User: The target is a phage protein: MGIGTDEWVEILTLDQLRYARDQMDKKIKTAEAQPKRCVWRVCRGGLAEENYREEDFEKAAEHLVRIFKEHFIEEAKAFVDHHYGTLRFEREIPHISVELATQFEYDNEWFPAET

The starting antibody Fv, numbered sequentially along each chain, is: VH: EVKLHQSGAELVNPGASVKISCKAPGYKNTSYYLEWVKQRPGHGLEWIGEIIVGNGATNYNEKFKDKATFTADTSSNTAYMQLSSLTSDDSAVYYCAKNYFHYWGQGTTVTVSS VL: DIELTQSPSSMYASLGERVTITCKASQDIYDSLNWFQQKPGKSPKTLIYHADSLSDGVPSRFSGSGSGQDYSLIISSLEFEDMGIYYCLQKYKRPYTFGGGTKLELK

Predicted structure:
């Protein structure tokens, strides 16, 4: 096939070009409208420690509570003397971050089957 | 609930090295501390050290600084511990643990033959 | 290094009995203490974290108490499946250290 992408565009009529653009726009719009699922990311001190499925929000919340008990207080104590008894956070406070994923991304990238 | 999968048992000669793996679930862009622990038969538990899976930062128990080397492959969510210059004192079960000792691997038995 | 002294090193107890295992630290560890159960041939299982917080899925008959240097694991009514070895761990200061363990056997 001797016709490249630039040559392909040049040999099409204006009507053919408009049709192709319209079809591509429709496919993009359909893909952008695909439903997405939540991934709950439990984070502390610049670390994304665990990813949880949408249905497992309670497990993510329990993990966050554990982080506050075990790590947040310990890290705060480490900064107390340096900052004359004032708590300072050099990194983000422990939290749950939300990511949105298509079902394909969810099943193949976020939560793939183990091999 | 959360399963850490460690590599299988090792039978090795004195003076050799061995590399133990520990794989965690939740692969995409996670970064966490992974702890290594030694348990000898009839003895208690000893903390060897830790690595942050994600950036490779390490903390070693001084007792094991010349014995153990930690590495990690963030893309596979797998941590490794290499034990060098093996002697009979290194015969033990080795555990990995995640989330500040909240979840534990199944253990890897290393036996150093004579 | 922070030393943890567990007591007793072993004990026998009857079903339904209240069991108390202690762990004494060589300095204050500010509630940064875990309790683990280990059954023969198995890996440790976390029972209690942060001195008194029950880990998910652990029966409510287990509880933790204490502060400063003195900590306890309590089993309110012993069951058959509770036999094994119990360890404490301090997570306040590196290197992290374990107690010597307490072997719990049925009378």
């Amino acid at each position: 096939m001797g016709i490249g992408t630039d040559e392909w565009v040049e040999i099409l009529t204006l009507d053919q070009l408009r049709y192709a653009r319209d079809q591509m726009d429709k496919k993009i719009k359909t893909a952008e409208a695909q439903p997405k699922r939540c991934v709950w990311r439990v984070c502390r001190g610049g670390l994304a420690e665990e990813n949880y499925r949408e249905e497992d929000f309670e497990k993510a919340a329990e993990h966050l509570v554990r982080i506050f008990k075990e790590h947040f207080i310990e890290e705060a104590k480490a900064f107390v003397d340096h900052h004359y008894g004032t708590l300072r956070f050099e990194r983000e406070i422990p939290h749950i971050s939300v990511e949105l994923a298509t079902q394909f991304e969810y099943d193949n990238e976020w939560f793939p089957a183990e091999t | 609930e959360v399963k850490l999968h460690q590599s299988g048992a090792e039978l090795v000669n004195p003076g050799a090295s061995v590399k133990i793996s520990c794989k965690a679930p939740g692969y995409k862009n996670t970064s966490y501390y992974l702890e290594w622990v030694k348990q000898r038969p009839g003895h208690g538990l000893e903390w060897i050290g830790e690595i942050i899976v994600g950036n490779g930062a390490t903390n070693y128990n001084e007792k094991f600084k010349d014995k153990a080397t930690f590495t990690a492959d963030t893309s596979s969510n797998t941590a490794y511990m290499q034990l060098s210059s093996l002697t009979s004192d290194d015969s033990a079960v080795y555990y990995c643990a995640k989330n500040y000792f909240h979840y534990w691997g199944q253990g890897t038995t290393v036996t150093v033959s004579s | 290094d922070i030393e943890l002294t567990q007591s007793p090193s072993s004990m026998y107890a009857s079903l339904g009995e209240r069991v108390t295992i202690t762990c004494k630290a060589s300095q204050d560890i500010y509630d940064s203490l875990n309790w683990f159960q280990q059954k023969p041939g198995k890996s440790p299982k976390t029972l209690i974290y942060h001195a008194d917080s029950l880990s998910d899925g652990v029966p409510s008959r287990f509880s933790g108490s204490g502060s400063g240097q003195d900590y306890s694991l309590i089993i309110s009514s012993l069951e058959f499946e509770d036999m094994g070895i119990y360890y404490c761990l301090q997570k306040y200061k590196r290197p992290y250290t374990f107690g010597g363990g307490t072997k719990l056997e049925l009378k």

Expert: All structures and binding effects discussed here are computed predictions, with no experimental measurements behind them.

User: The first mutant combines VH G26→T, T30→V and N99→H. VH G26 has no steady target contact, T30 lies against target E49 and E50, and VH N99 against target E49. What happens?

Expert: The combination is predicted to strengthen binding and becomes the best design so far. VH T26 grazes target W110, VH V30 keeps the same partners, and VH H99 adds target H63. VH Y100 gains a hydrogen bond to target E49, though VL K91 loses its salt bridge to target E70. Histidine's larger ring may fill the interface better, but no single substitution can be credited.

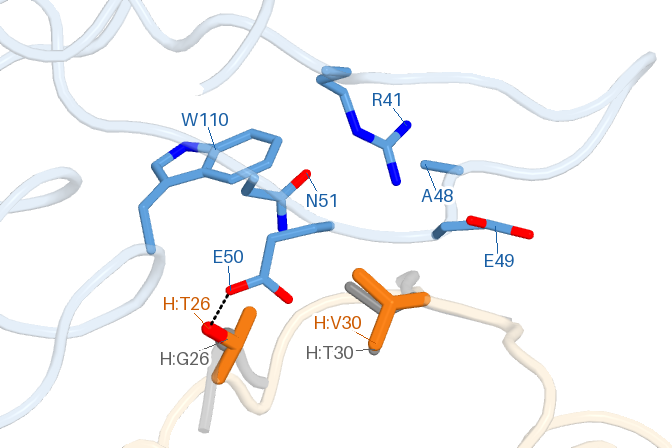
VH T30→V and G26→T near target E49, E50 and W110, with old side chains gray, new ones orange and target residues blue. The close-ups each come from a single predicted structure, whose polar contacts are dashed; the text follows the consensus of the predictions, so the two can differ.

User: VH K28 forms a salt bridge with target E109, rests against E109 and W110, and hydrogen-bonds through its backbone to target N51. What does VH K28→Y do?

Expert: It is predicted to weaken binding, so lysine stays. The mutant cannot be placed reliably on the target, but losing the positive charge beside target E109 is a plausible cause.

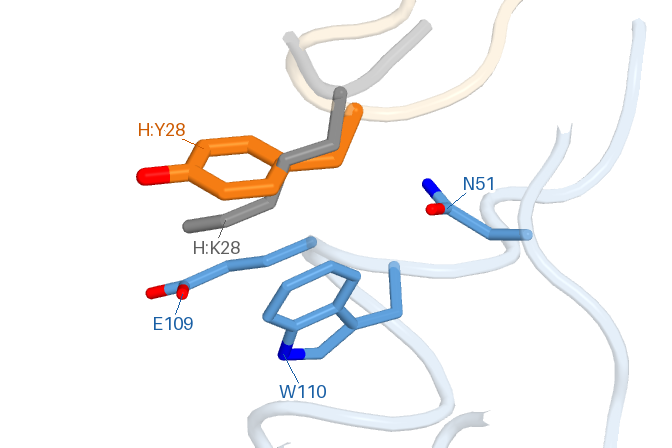
VH K28→Y beside target N51, E109 and W110.

User: Next come the reversions VH T26→G and H99→N, with VH H102→Y. The current residues touch, respectively, target W110 lightly, E49 and H63, and R66.

Expert: Predicted binding weakens, and the best design so far stands. The new contacts are uncertain. Undoing earlier substitutions may cost packing, or tyrosine may fit poorly beside target R66.

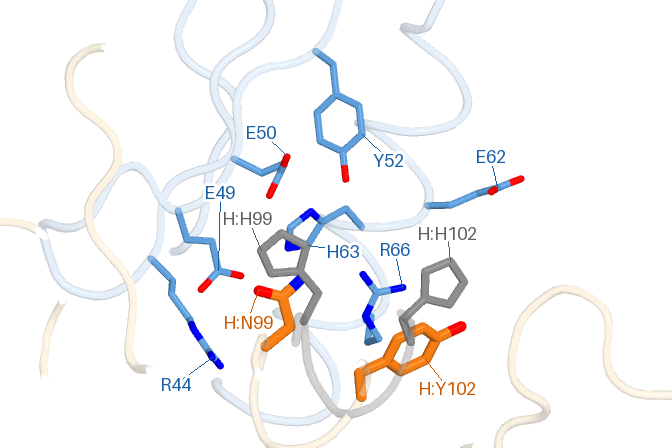
VH H99→N and H102→Y near target E49, H63 and R66.

User: What about VH N29→D and Y32→V with VL S55→R? The backbone of VH N29 bonds to target R41, VH Y32 leans on target E49, and VL S55 brushes target E62.

Expert: These are predicted to weaken binding greatly and are dropped. No dependable arrangement emerges. Valine may be too short to replace the aromatic ring, though the other substitutions could contribute.

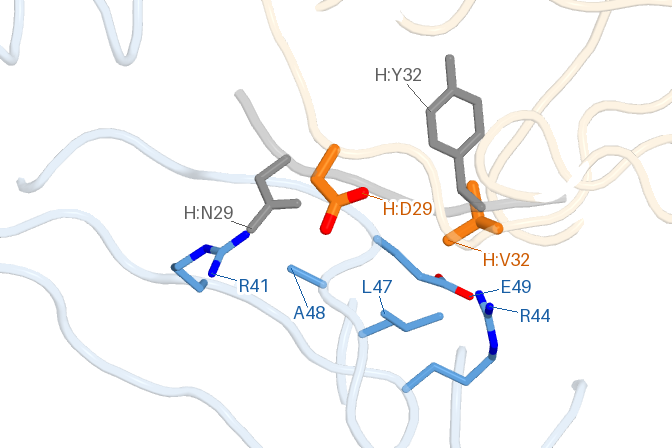
VH N29→D and Y32→V, overlaid on the earlier design's pose, near target R41 and E49.

User: And VH K28→I, replacing the lysine that meets target N51, E109 and W110?

Expert: Binding is predicted to weaken sharply, so lysine stays again. The bound geometry is unresolved. Since tyrosine also fares poorly, hydrophobic bulk seems no substitute for a long, positively charged side chain here.

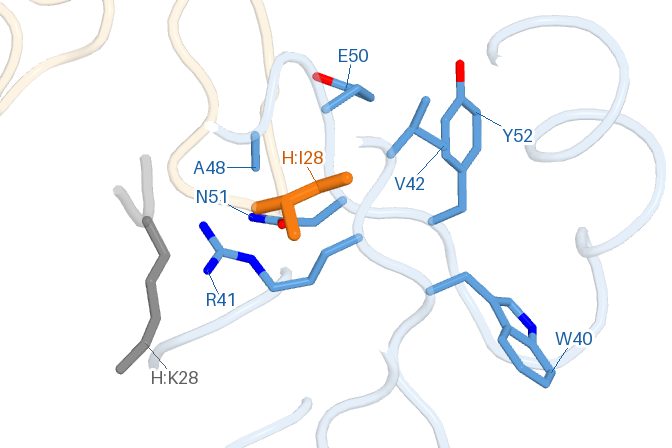
VH K28→I, superimposed on the earlier design's pose, near target R41, E50 and N51.

User: VH Y27 makes no consistent contact with the target. How does VH Y27→R fare?

Expert: It is predicted to strengthen binding and is carried forward. The arginine lies against target E50 and F111 and forms a salt bridge with E50. VH T26 also gains target P112, while VH P25 loses target E114. A long cationic side chain probably puts an idle position to use against this acidic surface.

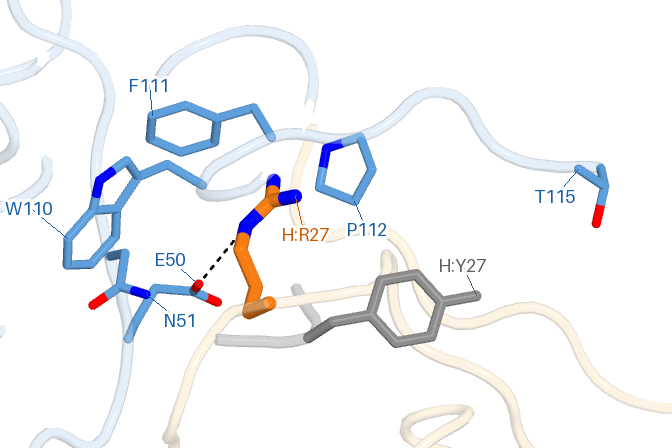
VH Y27→R near target E50, F111 and P112.

User: VH Y100 hydrogen-bonds to target E49 and nestles among E49, I67, E70 and H71, while VL K91 now pairs with target E70. What follows from VH Y100→P with VL K91→R?

Expert: A large predicted weakening of binding, so neither is kept. The contacts cannot be read with confidence. Proline removes the aromatic ring and hydroxyl and constrains CDR-H3, a likely cost, although its effect is not separated from the arginine's.

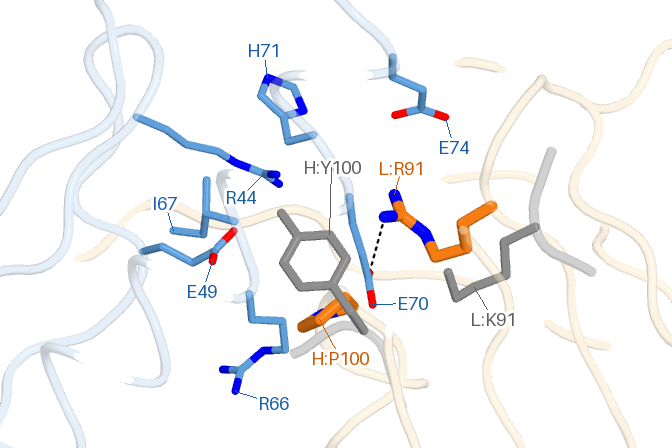
VH Y100→P and VL K91→R near target E49, I67, E70 and H71.

User: Consider VH N29→D and Y32→F with VL Y96→W. VH N29 has its backbone bond to target R41, VH Y32 touches target E49, and VL Y96 has no stable partner on the target.

Expert: Predicted binding is essentially unchanged, and the mutant is not adopted. VH D29 keeps the backbone bond, VH F32 only skims target E49, and VL W96 finds no steady contact. The substitutions could each be neutral or could offset one another.

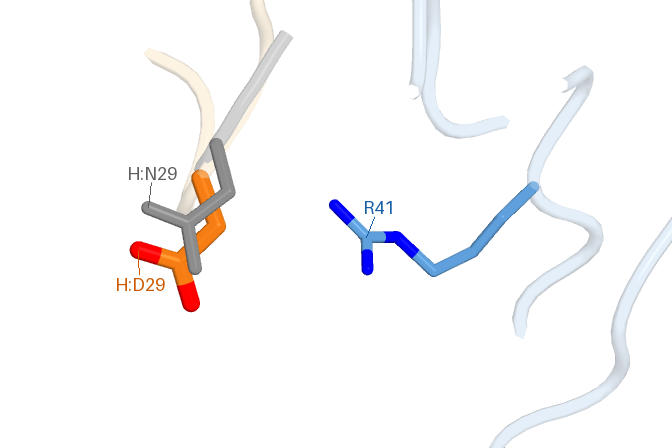
VH N29→D beside target R41.

User: What of VH T26→G, V30→T and S31→A? VH T26 touches target P112 and hydrogen-bonds to E114. VH V30 sits against target E49 and E50. VH S31 touches target L47, with backbone bonds to R44 and A48.

Expert: Together they are predicted to weaken binding substantially and are discarded. VH G26 retains only a faint touch on target E114. VH T30 keeps its position's partners, and VH A31 keeps target L47 and A48, but VH K28 loses a backbone bond to target R41. Glycine may loosen CDR-H1 as well as shed contacts, though it is not tested alone.

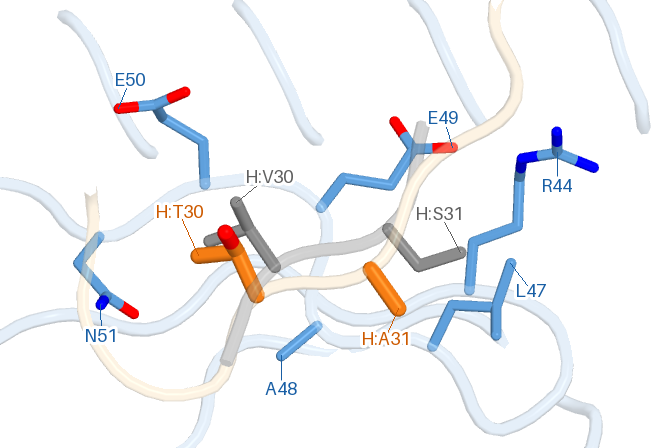
VH V30→T and S31→A along target L47, A48, E49 and E50.

User: Another mutant has VH V30→S, VH H99→S and VL Y49→R. VH V30 contacts target E49 and E50, and VH H99 those plus target H63. VL Y49, a framework residue, bonds to target E62 and covers V65, R66, K69 and E70.

Expert: This is expected to weaken binding severely, leaving the best design so far in place. Its position on the target is unclear. The serines probably give up packing, and arginine may be repelled by target R66 and K69.

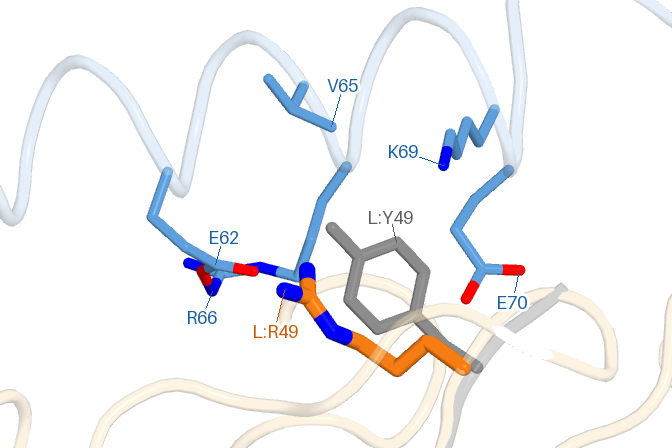
VL Y49→R, laid onto the earlier design's pose, near target E62, R66, K69 and E70.

User: Suppose VH N29→D and VL Y96→W come by themselves. As before, VH N29 bonds through its backbone to target R41, and VL Y96 lacks a steady contact.

Expert: The pair is predicted to strengthen binding, giving a new best design so far. VH D29 keeps its bond, VL W96 just reaches target E74, and VL D56 gains a backbone bond to target E62. Aspartate may complement the positive target R41, but either substitution could be responsible. The earlier mutant with this pair differs only by VH Y32→F, which suggests that losing that hydroxyl cancels the gain.

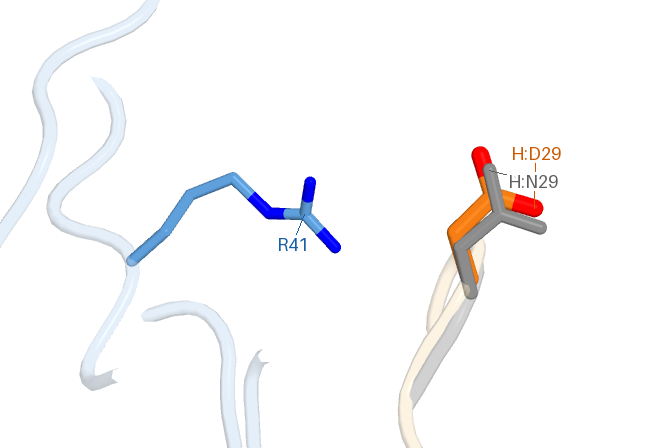
VH N29→D next to target R41.

User: How about VH V30→L and S31→K with VL R94→S? VH V30 meets target E49 and E50, VH S31 meets target L47 and A48, and VL R94 forms a salt bridge with target E74.

Expert: Modelled binding weakens greatly, and none is retained. There is no trustworthy picture of the complex. Larger side chains may crowd CDR-H1, and serine cannot preserve the salt bridge.

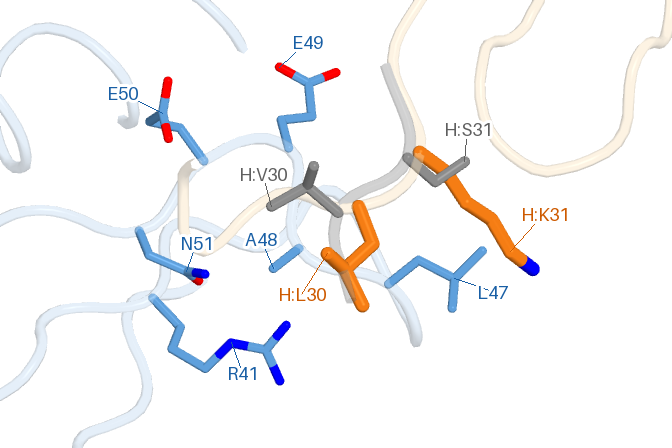
VH S31→K and V30→L, placed on the earlier design's pose, near target L47, A48, E49 and E50.

User: Now VH V30→L comes with VH Y100→F and VL Y92→P. VH V30 touches target E49 and E50, VH Y100 bonds to target E49 and contacts R66, I67, E70 and H71 too, and VL Y92 grazes target E74.

Expert: The set is predicted to weaken binding and is left behind. VH L30 shifts to target E50 and N51, VH F100 holds only target H71, and VL P92 has no steady contact. VH R27 and H99 also lose their polar links to target E50. The tyrosine hydroxyl may anchor its ring, although leucine or proline could also disturb the fit.

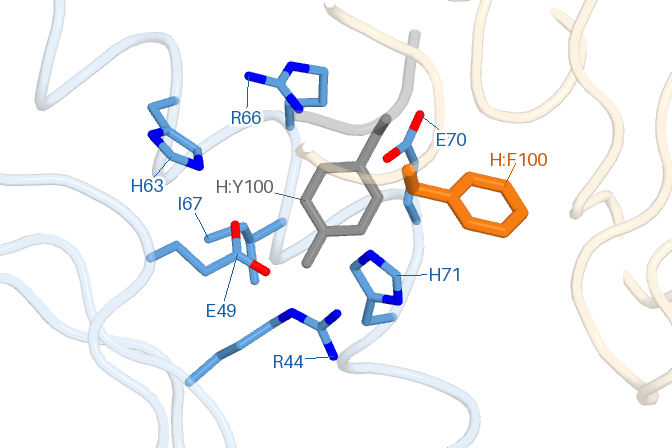
VH Y100→F among target E49, R66, I67, E70 and H71.

User: VH Y33 rests against target R44. What is the effect of VH Y33→S?

Expert: Binding weakens in the prediction, so tyrosine remains. Serine makes no lasting contact, and VH Y100 loses target E49 and R66, although VH H99 picks up target E49. The ring probably both covers target R44 and helps position CDR-H3.

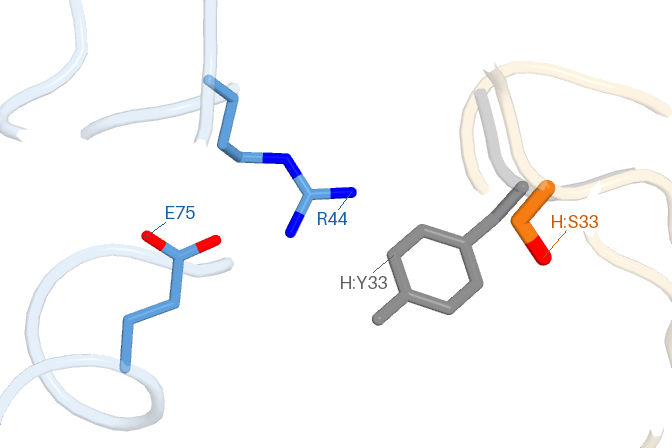
VH Y33→S near target R44 and E75.

User: VH D29 contacts target R41 through a backbone hydrogen bond. Does VH D29→L matter?

Expert: It is predicted to weaken binding markedly, and aspartate stays. The backbone bond survives and VH H99 gains target E49, but VH R27 and H99 lose their polar links to target E50, and VH K28 its bond to target R41. Both asparagine and aspartate are accommodated here, so a small polar residue may support the loop shape its neighbours need.

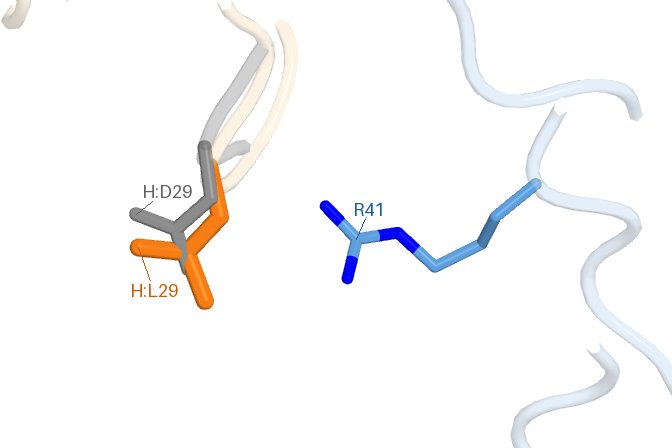
VH D29→L beside target R41.

User: What happens with VH Y32→I and VL N34→Y? VH Y32 lies against target E49, and VL N34 hydrogen-bonds to target E70.

Expert: They are predicted to weaken binding by a wide margin and are set aside. VH I32 scarcely reaches target E49, while VL Y34 still bonds to target E70. VH Y100 gains a bond to target R44, but VH K23 and T26 lose links to target E114, and VH T26 leaves target P112. Removing one ring and adding another may tilt the antibody.

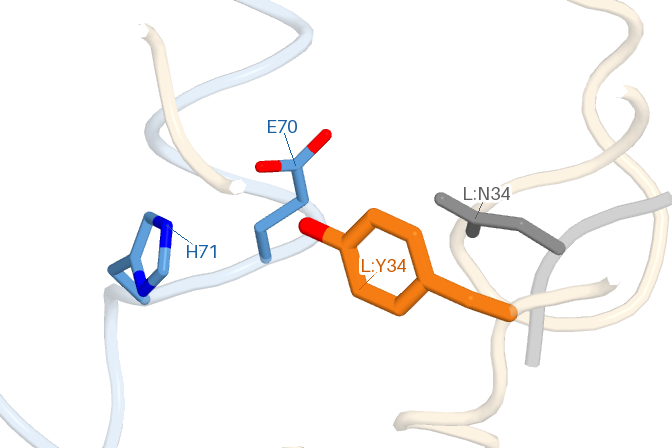
VL N34→Y near target E70 and H71.

User: VH S31 touches target L47 and pairs backbone to backbone with target A48. What about VH S31→I?

Expert: Computed binding weakens, so serine is kept. Isoleucine preserves both contacts, but its neighbours rearrange: VH K28 loses its bond to target R41, VH V30 leaves target E49, and VH Y33 trades target R44 for L47. The branched bulk may displace the loop, outweighing new contacts from VH H99 to target E49 and E50.

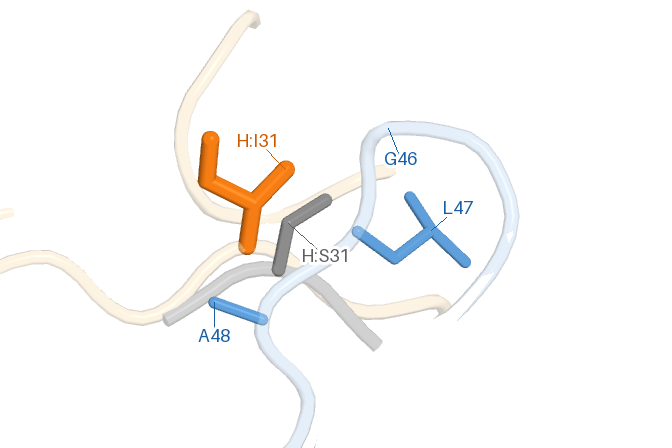
VH S31→I beside target G46, L47 and A48.

User: Take VH R27→K with H99→Y. VH R27 forms a salt bridge with target E50 and touches F111, close to the like-charged target R53. VH H99 bonds to target E50 and rests on H63.

Expert: This mutant is predicted to weaken binding greatly and is not taken forward. VH K27 keeps the salt bridge but loses target F111, while VH Y99 engages target E49, E50 and H63. Although some contacts appear elsewhere, VH K23 and K98 lose their salt bridges to target E114 and E50, and VH T26 leaves target P112. Those losses may outweigh the gains, with neither substitution singled out.

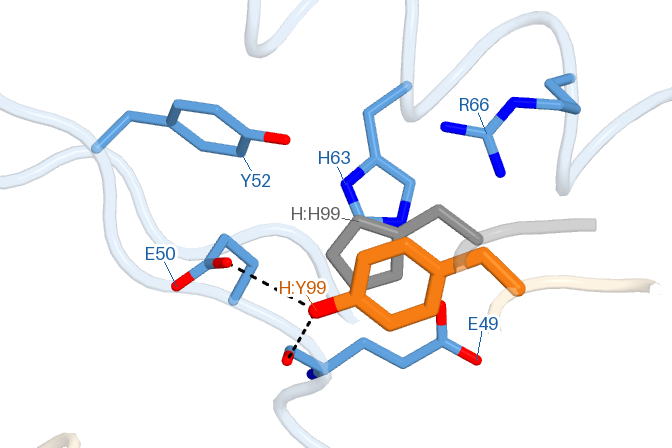
VH H99→Y near target E49, E50 and H63.

User: Which design comes out best overall?

Expert: The one carrying VH G26→T, Y27→R, N29→D, T30→V and N99→H with VL Y96→W. It is predicted to bind far more strongly than the starting antibody, with moderate confidence in the modelled interface.

Its sequence is: VH: EVKLHQSGAELVNPGASVKISCKAPTRKDVSYYLEWVKQRPGHGLEWIGEIIVGNGATNYNEKFKDKATFTADTSSNTAYMQLSSLTSDDSAVYYCAKHYFHYWGQGTTVTVSS VL: DIELTQSPSSMYASLGERVTITCKASQDIYDSLNWFQQKPGKSPKTLIYHADSLSDGVPSRFSGSGSGQDYSLIISSLEFEDMGIYYCLQKYKRPWTFGGGTKLELK

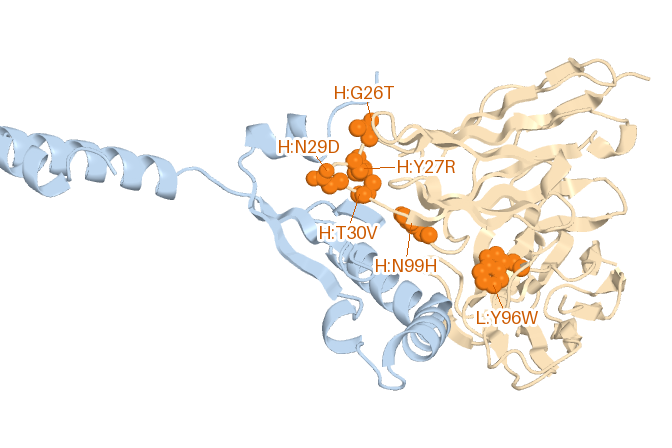
The whole final complex, with the target pale blue, the antibody pale orange and side chains that differ from the start as orange spheres.

User: What does this target want from a binder?

Expert: The predictions favor positive side chains facing its glutamates: VH R27 and K98 at target E50, VH K28 at target E109, VH K23 at target E114, and VL K91 and R94 at target E70 and E74.

They also favor a CDR-H1 whose backbone bonds to target R41, A48 and N51, with compact side chains at VH T26, D29, V30 and S31. Rings supply much of the packing: VH Y32 on target E49, VH Y33 on target R44, VH H99 on target H63, and VH Y100 and VL Y49 along the target helix bearing R66 and E70.

The clearest things to avoid, from single substitutions, are uncharged bulk at VH 28, branched hydrophobic residues at VH 29 and 31, and loss of the ring at VH 33. A matched comparison supports keeping the hydroxyl of VH Y32, while the case for VH Y100 rests on combined substitutions. Preserving a residue's own contacts is not always enough, because predicted binding can still weaken when its neighbours lose theirs.